# Minibinder design against a Bordetella LprI-like domain

A tyrosine on an exposed strand marked this site, offering a binder both its backbone for strand pairing and its ring for packing. The target was a lysozyme inhibitor LprI-like N-terminal domain-containing protein from an unclassified Bordetella.

Target sequence: MTGMACGATDARAAGCAKPRSAFDQVYCSGNMFSQTNHDLNTAYADLRKHMKPSQQEMLRKGQKAWIRKREEQCSIEKPDGYYVNLDCAVSLTQERLSFIKERERECKRGGCEDSQLGG

Starting 92-residue minibinder: QDPNELEFFVEVDGKDVLIIARVVPEDKDGNVYLIIYGIDEDGKKSSSLLSKKEKRIALELFAPVLKKGPDAEPTQDDLKDVLKDIFKDDDD

This is the structural model for those sequences.
């Protein structure tokens, strides 16, 4: 089943697996991050719709902490620019998207449990 | 100039922000980096021209497009609002 390929660690997207040029590599990683990050923001917003305010606040704090973790692991401040390793960022963002999607499935099945919102 | 780079301009709260995406030659795995910096009124570039909040917004607005699928959007304003809410109680 070809659908097993996903994410930066599995470069089975056409241009990402065998980029024909550095230009293709840049474009593929950039698009992969942009698409994955957009999906995360959408999933985050959808999840909040199933939560009461106290749960939304817990989720918000977790998301803030996660963004800081991504910055710490994938970014470096230099005088000439703020550098973000896109391949690192894609990998972490895909993990977070999976976490958020699982919380959403649990909420829709009637089980938004506070003890699972902090991760 | 460099054939291994893509250059993007975004506007964050009235500031022009330049983003360069490129393969860094010294990286042994050939990773792709975004390099985000601000541009002042005189066209000068620097990382310190942007706050952390502005760099976060610029990253959210980054969208390279050659053969883009359909945009089921939130708008750019929606993306800015999400980040501002997440960080509303601290962080500069």
């Amino acid at each position: 089943m070809t659908g097993m390929a996903c994410g930066a660690t599995d470069a089975r997207a056409a241009g990402c697996a065998k980029p024909r040029s550095a230009f293709d590599q840049v474009y593929c990683s950039g698009n992969m991050f942009s698409q994955t990050n957009h999906d995360l923001n959408t999933a985050y917003a959808d999840l909040r719709k199933h939560m009461k305010p106290s749960q939304q606040e817990m989720l918000r704090k977790g998301q803030k902490a996660w963004i800081r973790k991504r910055e710490e692991q994938c970014s470096i401040e230099k005088p000439d620019g703020y550098y973000v390793n896109l391949d690192c960022a894609v990998s972490l963002t895909q993990e977070r998207l999976s976490f958020i999607k699982e919380r959403e499935r649990e909420c829709k099945r009637g089980g938004c449990e506070d003890s699972q919102l902090g991760g | 100039q460099d054939p291994n780079e893509l250059e993007f301009f975004v506007e964050v709260d009235g500031k022009d922000v330049l983003i360069i995406a490129r393969v860094v030659p010294e990286d042994k795995d050939g990773n792709v980096y975004l390099i985000i910096y601000g541009i002042d009124e005189d066209g000068k570039k620097s990382s310190s021209l942007l706050s952390k909040k502005e760099k976060r917004i610029a990253l959210e607005l980054f969208a390279p497009v050659l053969k883009k699928g359909p945009d089921a959007e939130p708008t750019q304003d929606d993306l800015k609002d999400v980040l501002k809410d997440i960080f509303k109680d601290d962080d500069d």

No binder here was made or assayed; structures and binding effects alike are predictions.

The binder's strand 3 paired with that tyrosine, target Y82, while its two helices and acidic tail lay against the target's helices. Each round applied binder edits to the template, the best design up to that point.

## The helices and acidic tail

Round 1 made D85E+D89W. Binder D85 had grazed target R48 and R60, and D89 had formed salt bridges with R60 and K64. Predicted binding was essentially unchanged, so the template stayed. E85 met target N41 and W89 lay on Y44, Q63 and I67, perhaps replacing the lost charge pairing with packing.

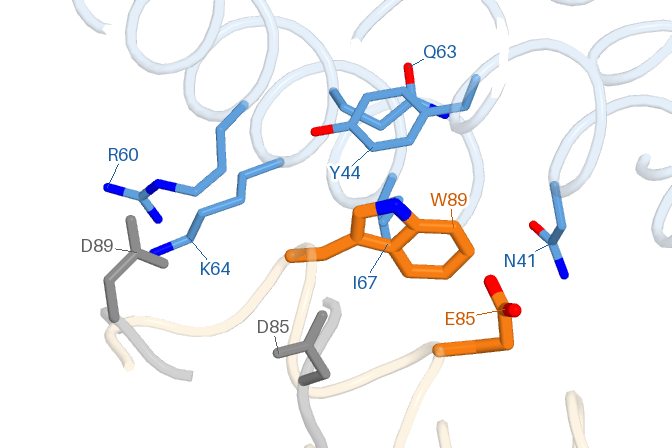
D85E+D89W near target N41, Y44, R60, K64 and I67, old binder overlaid on the new pose, with old side chains gray, new ones orange and target residues blue. Only one of the repeated predictions is pictured each time, with dashes for its possible hydrogen bonds; the discussion ignores those that don't recur across predictions.

In round 2, E60Q+L79V altered a glutamate hydrogen-bonded to target N37 and N41, and a leucine resting on N41. The variant was an equivalent predicted binder and was not kept. Both positions largely disengaged, but the pose shifted and new packing by binder V23 and V24 may have compensated.

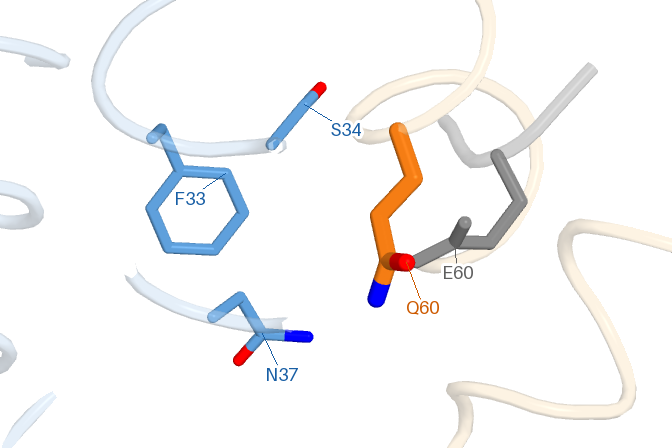
E60Q beside target F33, S34 and N37, old binder overlaid on the new pose.

## The paired strand and its neighbours

Round 3 tried I35P+D91E. Binder I35 had covered target G81 and Y83, and D91 had paired with R68. The edits were predicted to impair binding severely. P35 retained only Y83, and E91 had no stable partner. Proline lacks a backbone NH and suits strands poorly, making it the likelier cause.

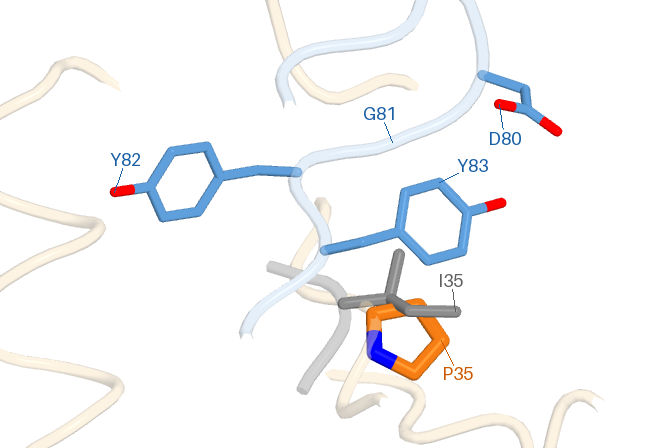
I35P beside target G81, Y82 and Y83.

L59W+E60T, in round 4, replaced the leucine on target F33 and the glutamate bonded to N37 and N41. The result was expected to be a far weaker binder. W59 reached additional target residues, including R70, C74 and V84, and hydrogen-bonded to Y82, while T60 lost contact and the pose moved. The indole may have been too large to fit without displacing the binder.

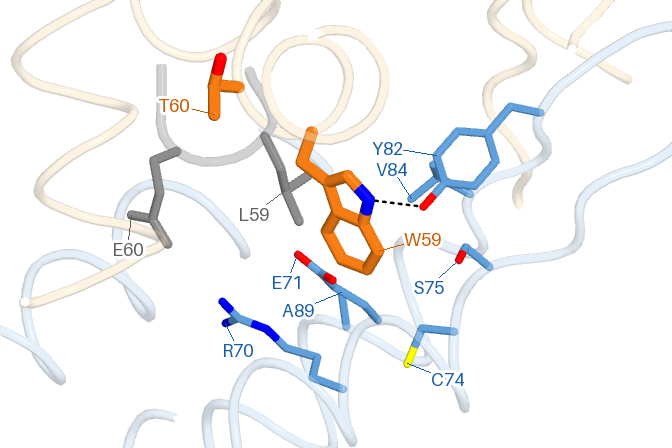
L59W+E60T with target R70, E71, C74, Y82 and V84.

Round 5 combined I36A+V65I. Binder I36 had met target Y82 through both backbone and side chain; V65 had no lasting contact. This gave a poorer predicted binder. A36 preserved the backbone bond but not the ring packing, and I65 remained unengaged, suggesting that the isoleucine's bulk mattered. Binder R56 also lost its salt bridge to target E71.

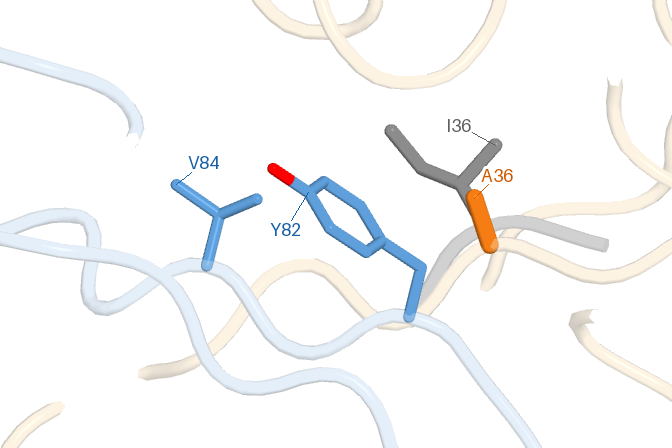
I36A next to target Y82 and V84.

Round 6 brought K55R+D89N. Binder K55 had paired with target E77 and leaned on Y82, and D89 had bridged to R60 and K64. Predicted binding held level, leaving the template in place. R55 reproduced the lysine's contacts, as a long cation could. N89 made none, again suggesting that those tail salt bridges were dispensable.

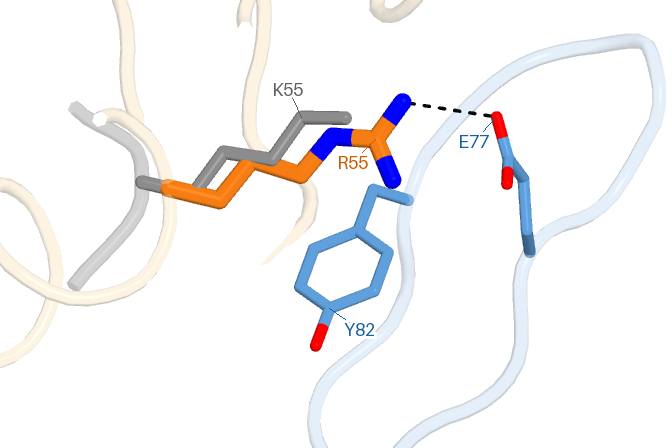
K55R with target E77 and Y82.

In round 7 the edits were Y33R+S47K. Binder Y33 had spanned target Y83, V84 and N85, hydrogen-bonding to the last; S47 had bonded to E77 and the P79 backbone and touched G81. A much weaker binder was expected. No reliable pose emerged, so contacts could not explain the loss, although both edits put long cations in place of neutral residues.

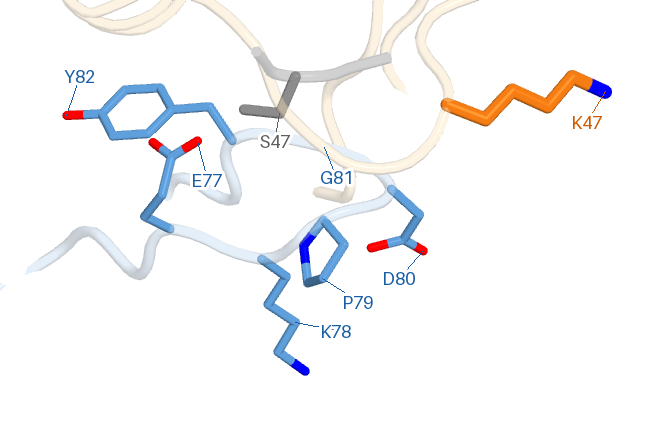
S47K near target E77, P79 and G81, with the variant overlaid on the earlier pose.

Round 8, Y33N+I35F, changed the side chains lying over target Y83 to N85 and over G81 and Y83, respectively. It was predicted to impair binding. N33 touched target V84 and bonded to the N85 backbone but left Y83, while F35 extended to D80. Losing the aromatic at 33 or the strand-favoring β-branch at 35 could account for this.

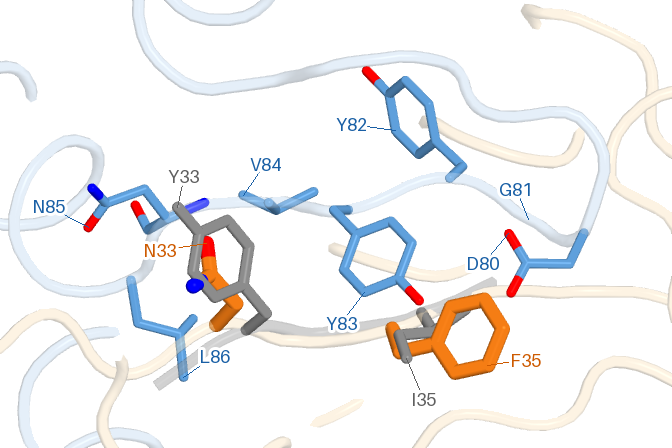
Y33N+I35F along target D80 to L86.

Round 9 introduced L34A+L66Y. Binder L34 had paired with the target V84 backbone and touched L86, and L66 had rested on Y27. The pair was predicted to improve binding and became the template. A34 kept both contacts, Y66 met target Q35, and binder V24, Y37 and S47 gained packing along the target strand. A smaller residue at 34 may have let the strands settle together, though neither edit was tried alone.

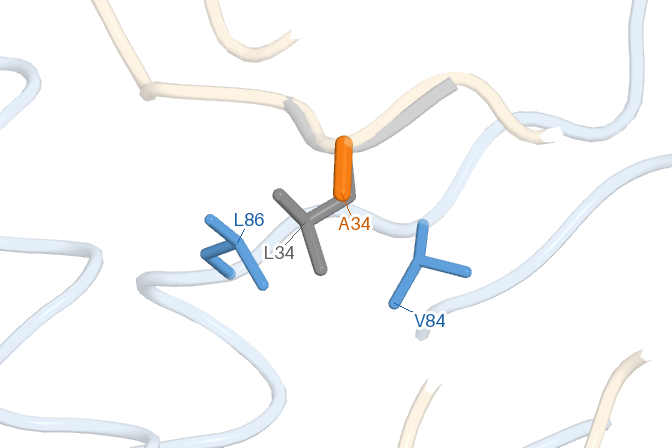
L34A facing target V84 and L86.

Round 10 applied I35T+F87Y to that template, where I35 covered target G81 and Y83 and F87 lay on K64 and I67. The variant was a poorer predicted binder. T35 kept the same neighbours, and Y87 only I67. Threonine preserves branching but adds polarity, so position 35 may also have needed a hydrophobic surface.

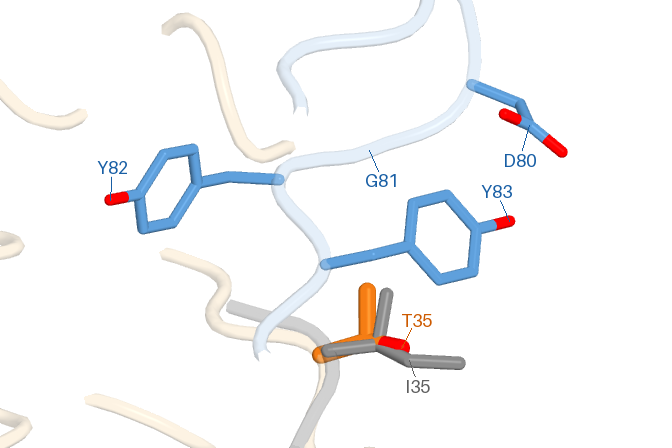
I35T over target G81 and Y83.

With Y33W+K88E, round 11 edited the tyrosine on target Y83, V84 and N85 and a lysine close to the like-charged R60. Predicted binding barely moved, and neither edit was adopted. W33 held those contacts and added target I76, consistent with an aromatic suiting this spot. E88 formed no lasting contact, despite its complementary charge.

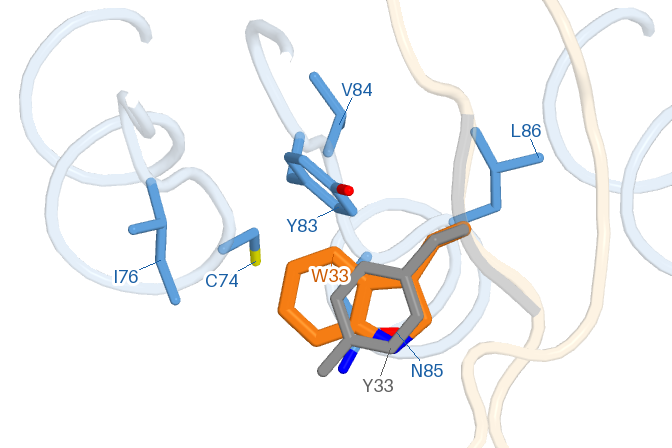
Y33W against target I76, Y83, V84 and N85.

## The loops and rim

Round 12 made V23K+K80P. Binder V23 had only brushed target Q25 and V26, and K80 had no persistent contact. The design was expected to be a stronger binder and took over as the template. K23 packed on target A22 and hydrogen-bonded to Q25, while P80 skimmed N41 and nearby binder V82 and L83 met A45 and N41. Lysine's reach may have helped, as may proline's stiffening of the loop before helix 2.

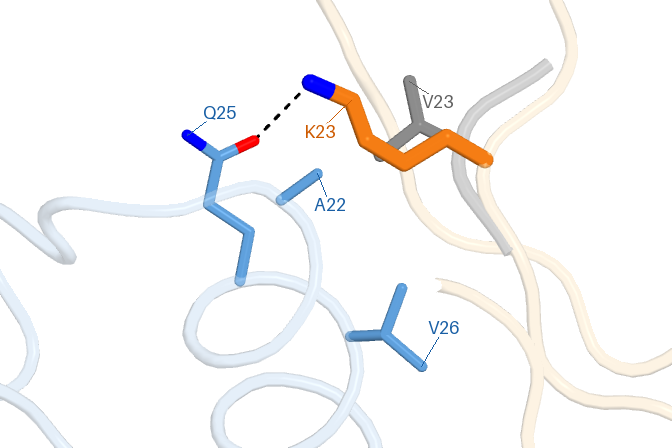
V23K near target A22, Q25 and V26.

N31T+Y66I followed in round 13. Binder N31 had touched target N85, and Y66 by now lay on target Y27, G30 and N31. No clear change in binding was predicted, and the template stood. T31 stayed on N85 and I66 on Y27 and G30, so the ring at 66 appeared unnecessary.

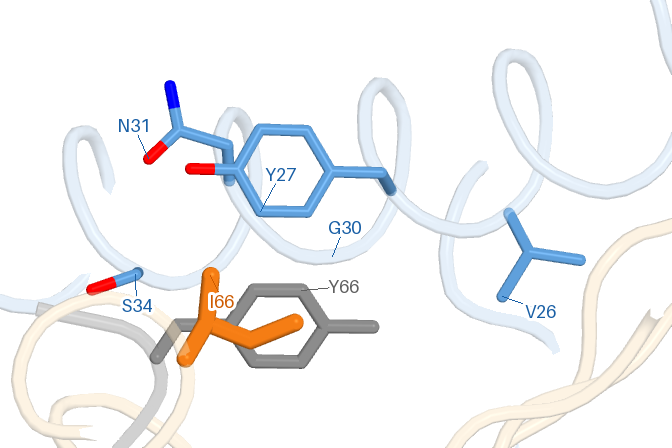
Y66I beside target Y27, G30 and N31.

Round 14 tried N31Q+V32N. Binder N31 had contacted target N85; V32 had packed on V26 and S29, with backbone bonds to L86 and D87. This comparable predicted binder was not carried forward. Q31 hydrogen-bonded to N85, and N32 to S29 and D87 while retaining the L86 pairing. The new bonds may only have repaid the cost of desolvating the amides.

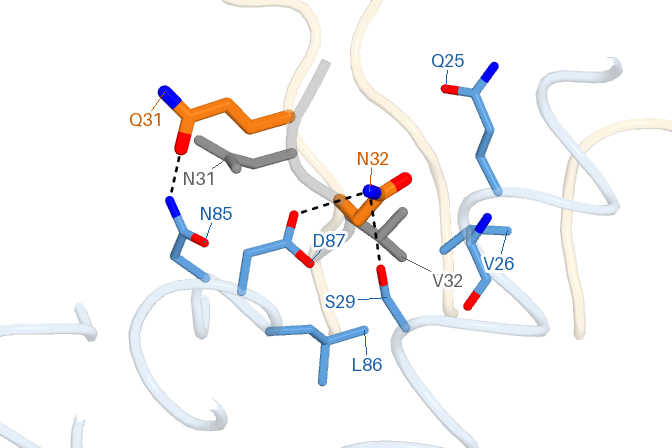
N31Q+V32N among target V26, S29, N85, L86 and D87.

Round 15 paired E60R+P80H. In this template, E60 bonded to target N37 and formed a salt bridge with R70, while P80 grazed N41. Binding was predicted to be greatly impaired. R60 put a positive charge beside target R70, and H80 had no stable contact. Repulsion was a plausible cause, as neutral glutamine had been tolerated earlier, but losing the proline could have contributed.

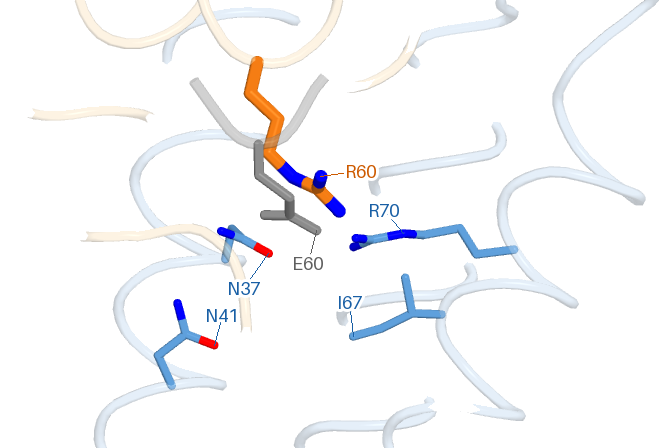
E60R near target N37, N41 and R70.

In round 16, R22Y+K23R replaced an arginine skimming target V26 and Y83 and the lysine on A22 and Q25. The variant was expected to bind about equally well, so the template remained. Y22 barely reached V26, and R23 preserved the packing and the Q25 hydrogen bond, suggesting that either long donor served.

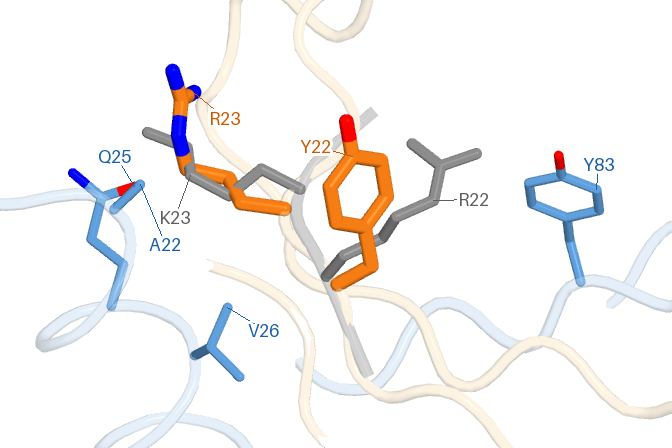
R22Y+K23R with target A22, Q25, V26 and Y83.

Round 17 made Y37L+K67P. Binder Y37 had bonded to the target D80 backbone and covered G81; K67 had touched Q35. Predicted binding was similar, and the edits were dropped. L37 kept only G81, and P67 just brushed target N31 and S34, so the lost contacts probably contributed little.

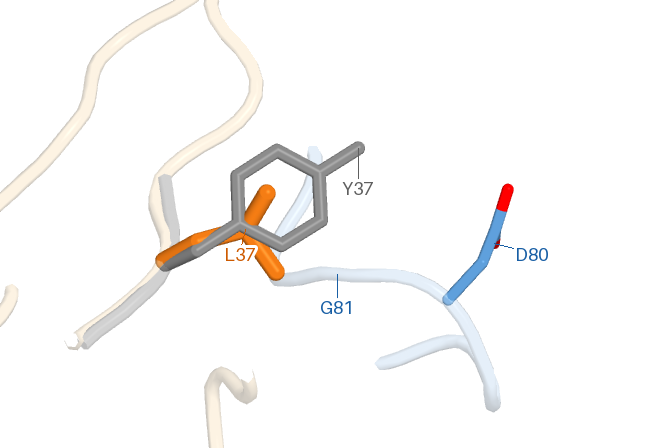
Y37L beside target D80 and G81.

L59Y+P80Y, in round 18, exchanged the leucine on target F33 and V84 and the proline near N41. A weaker binder was expected. Y59 added target R70 and A89, whereas Y80 made no lasting contact and binder V82 and L83 lost their packing on A45 and N41. As with tryptophan, a ring at 59 may have crowded the interface, though the proline was also lost.

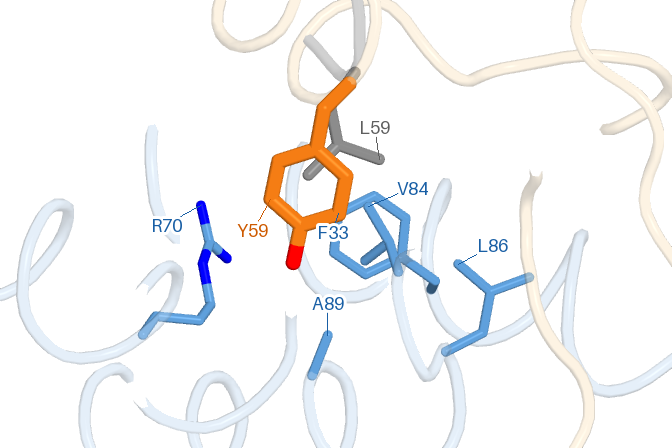
L59Y among target F33, R70, V84 and A89.

## The whole interface

The best design was the round 12 template, carrying V23K+L34A+L66Y+K80P. It had a confidently modelled interface and was a far better predicted binder than the start.

Final sequence: QDPNELEFFVEVDGKDVLIIARKVPEDKDGNVYAIIYGIDEDGKKSSSLLSKKEKRIALELFAPVYKKGPDAEPTQDDLPDVLKDIFKDDDD

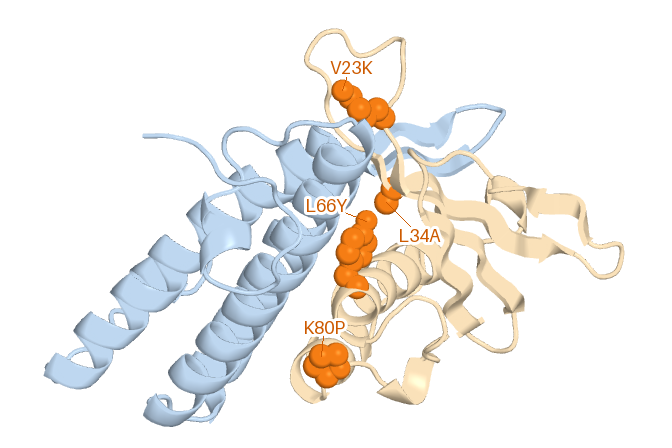
The final complex, target pale blue and binder pale orange, with side chains changed from the start as orange spheres.

Because edits came in pairs, single-position preferences remained inferences. The predictions favored a binder strand paired with target Y82, V84 and L86, carrying an aromatic at 33, a small residue at 34 and isoleucines at 35 and 36. On helix 1, they favored a cation at 55 for target E77, leucine at 59 against F33 and V84, and glutamate at 60 near R70. At the rim, they favored a long hydrogen-bond donor at 23 for target Q25, tyrosine or isoleucine at 66, and proline at 80. Binder 31, 32, 37 and 89 tolerated change.

The predictions argued against proline, threonine or phenylalanine at binder 35, alanine at 36, large rings at 59, positive charge at 60, and arginine at 33 combined with lysine at 47. Added contacts alone did not make a better predicted binder.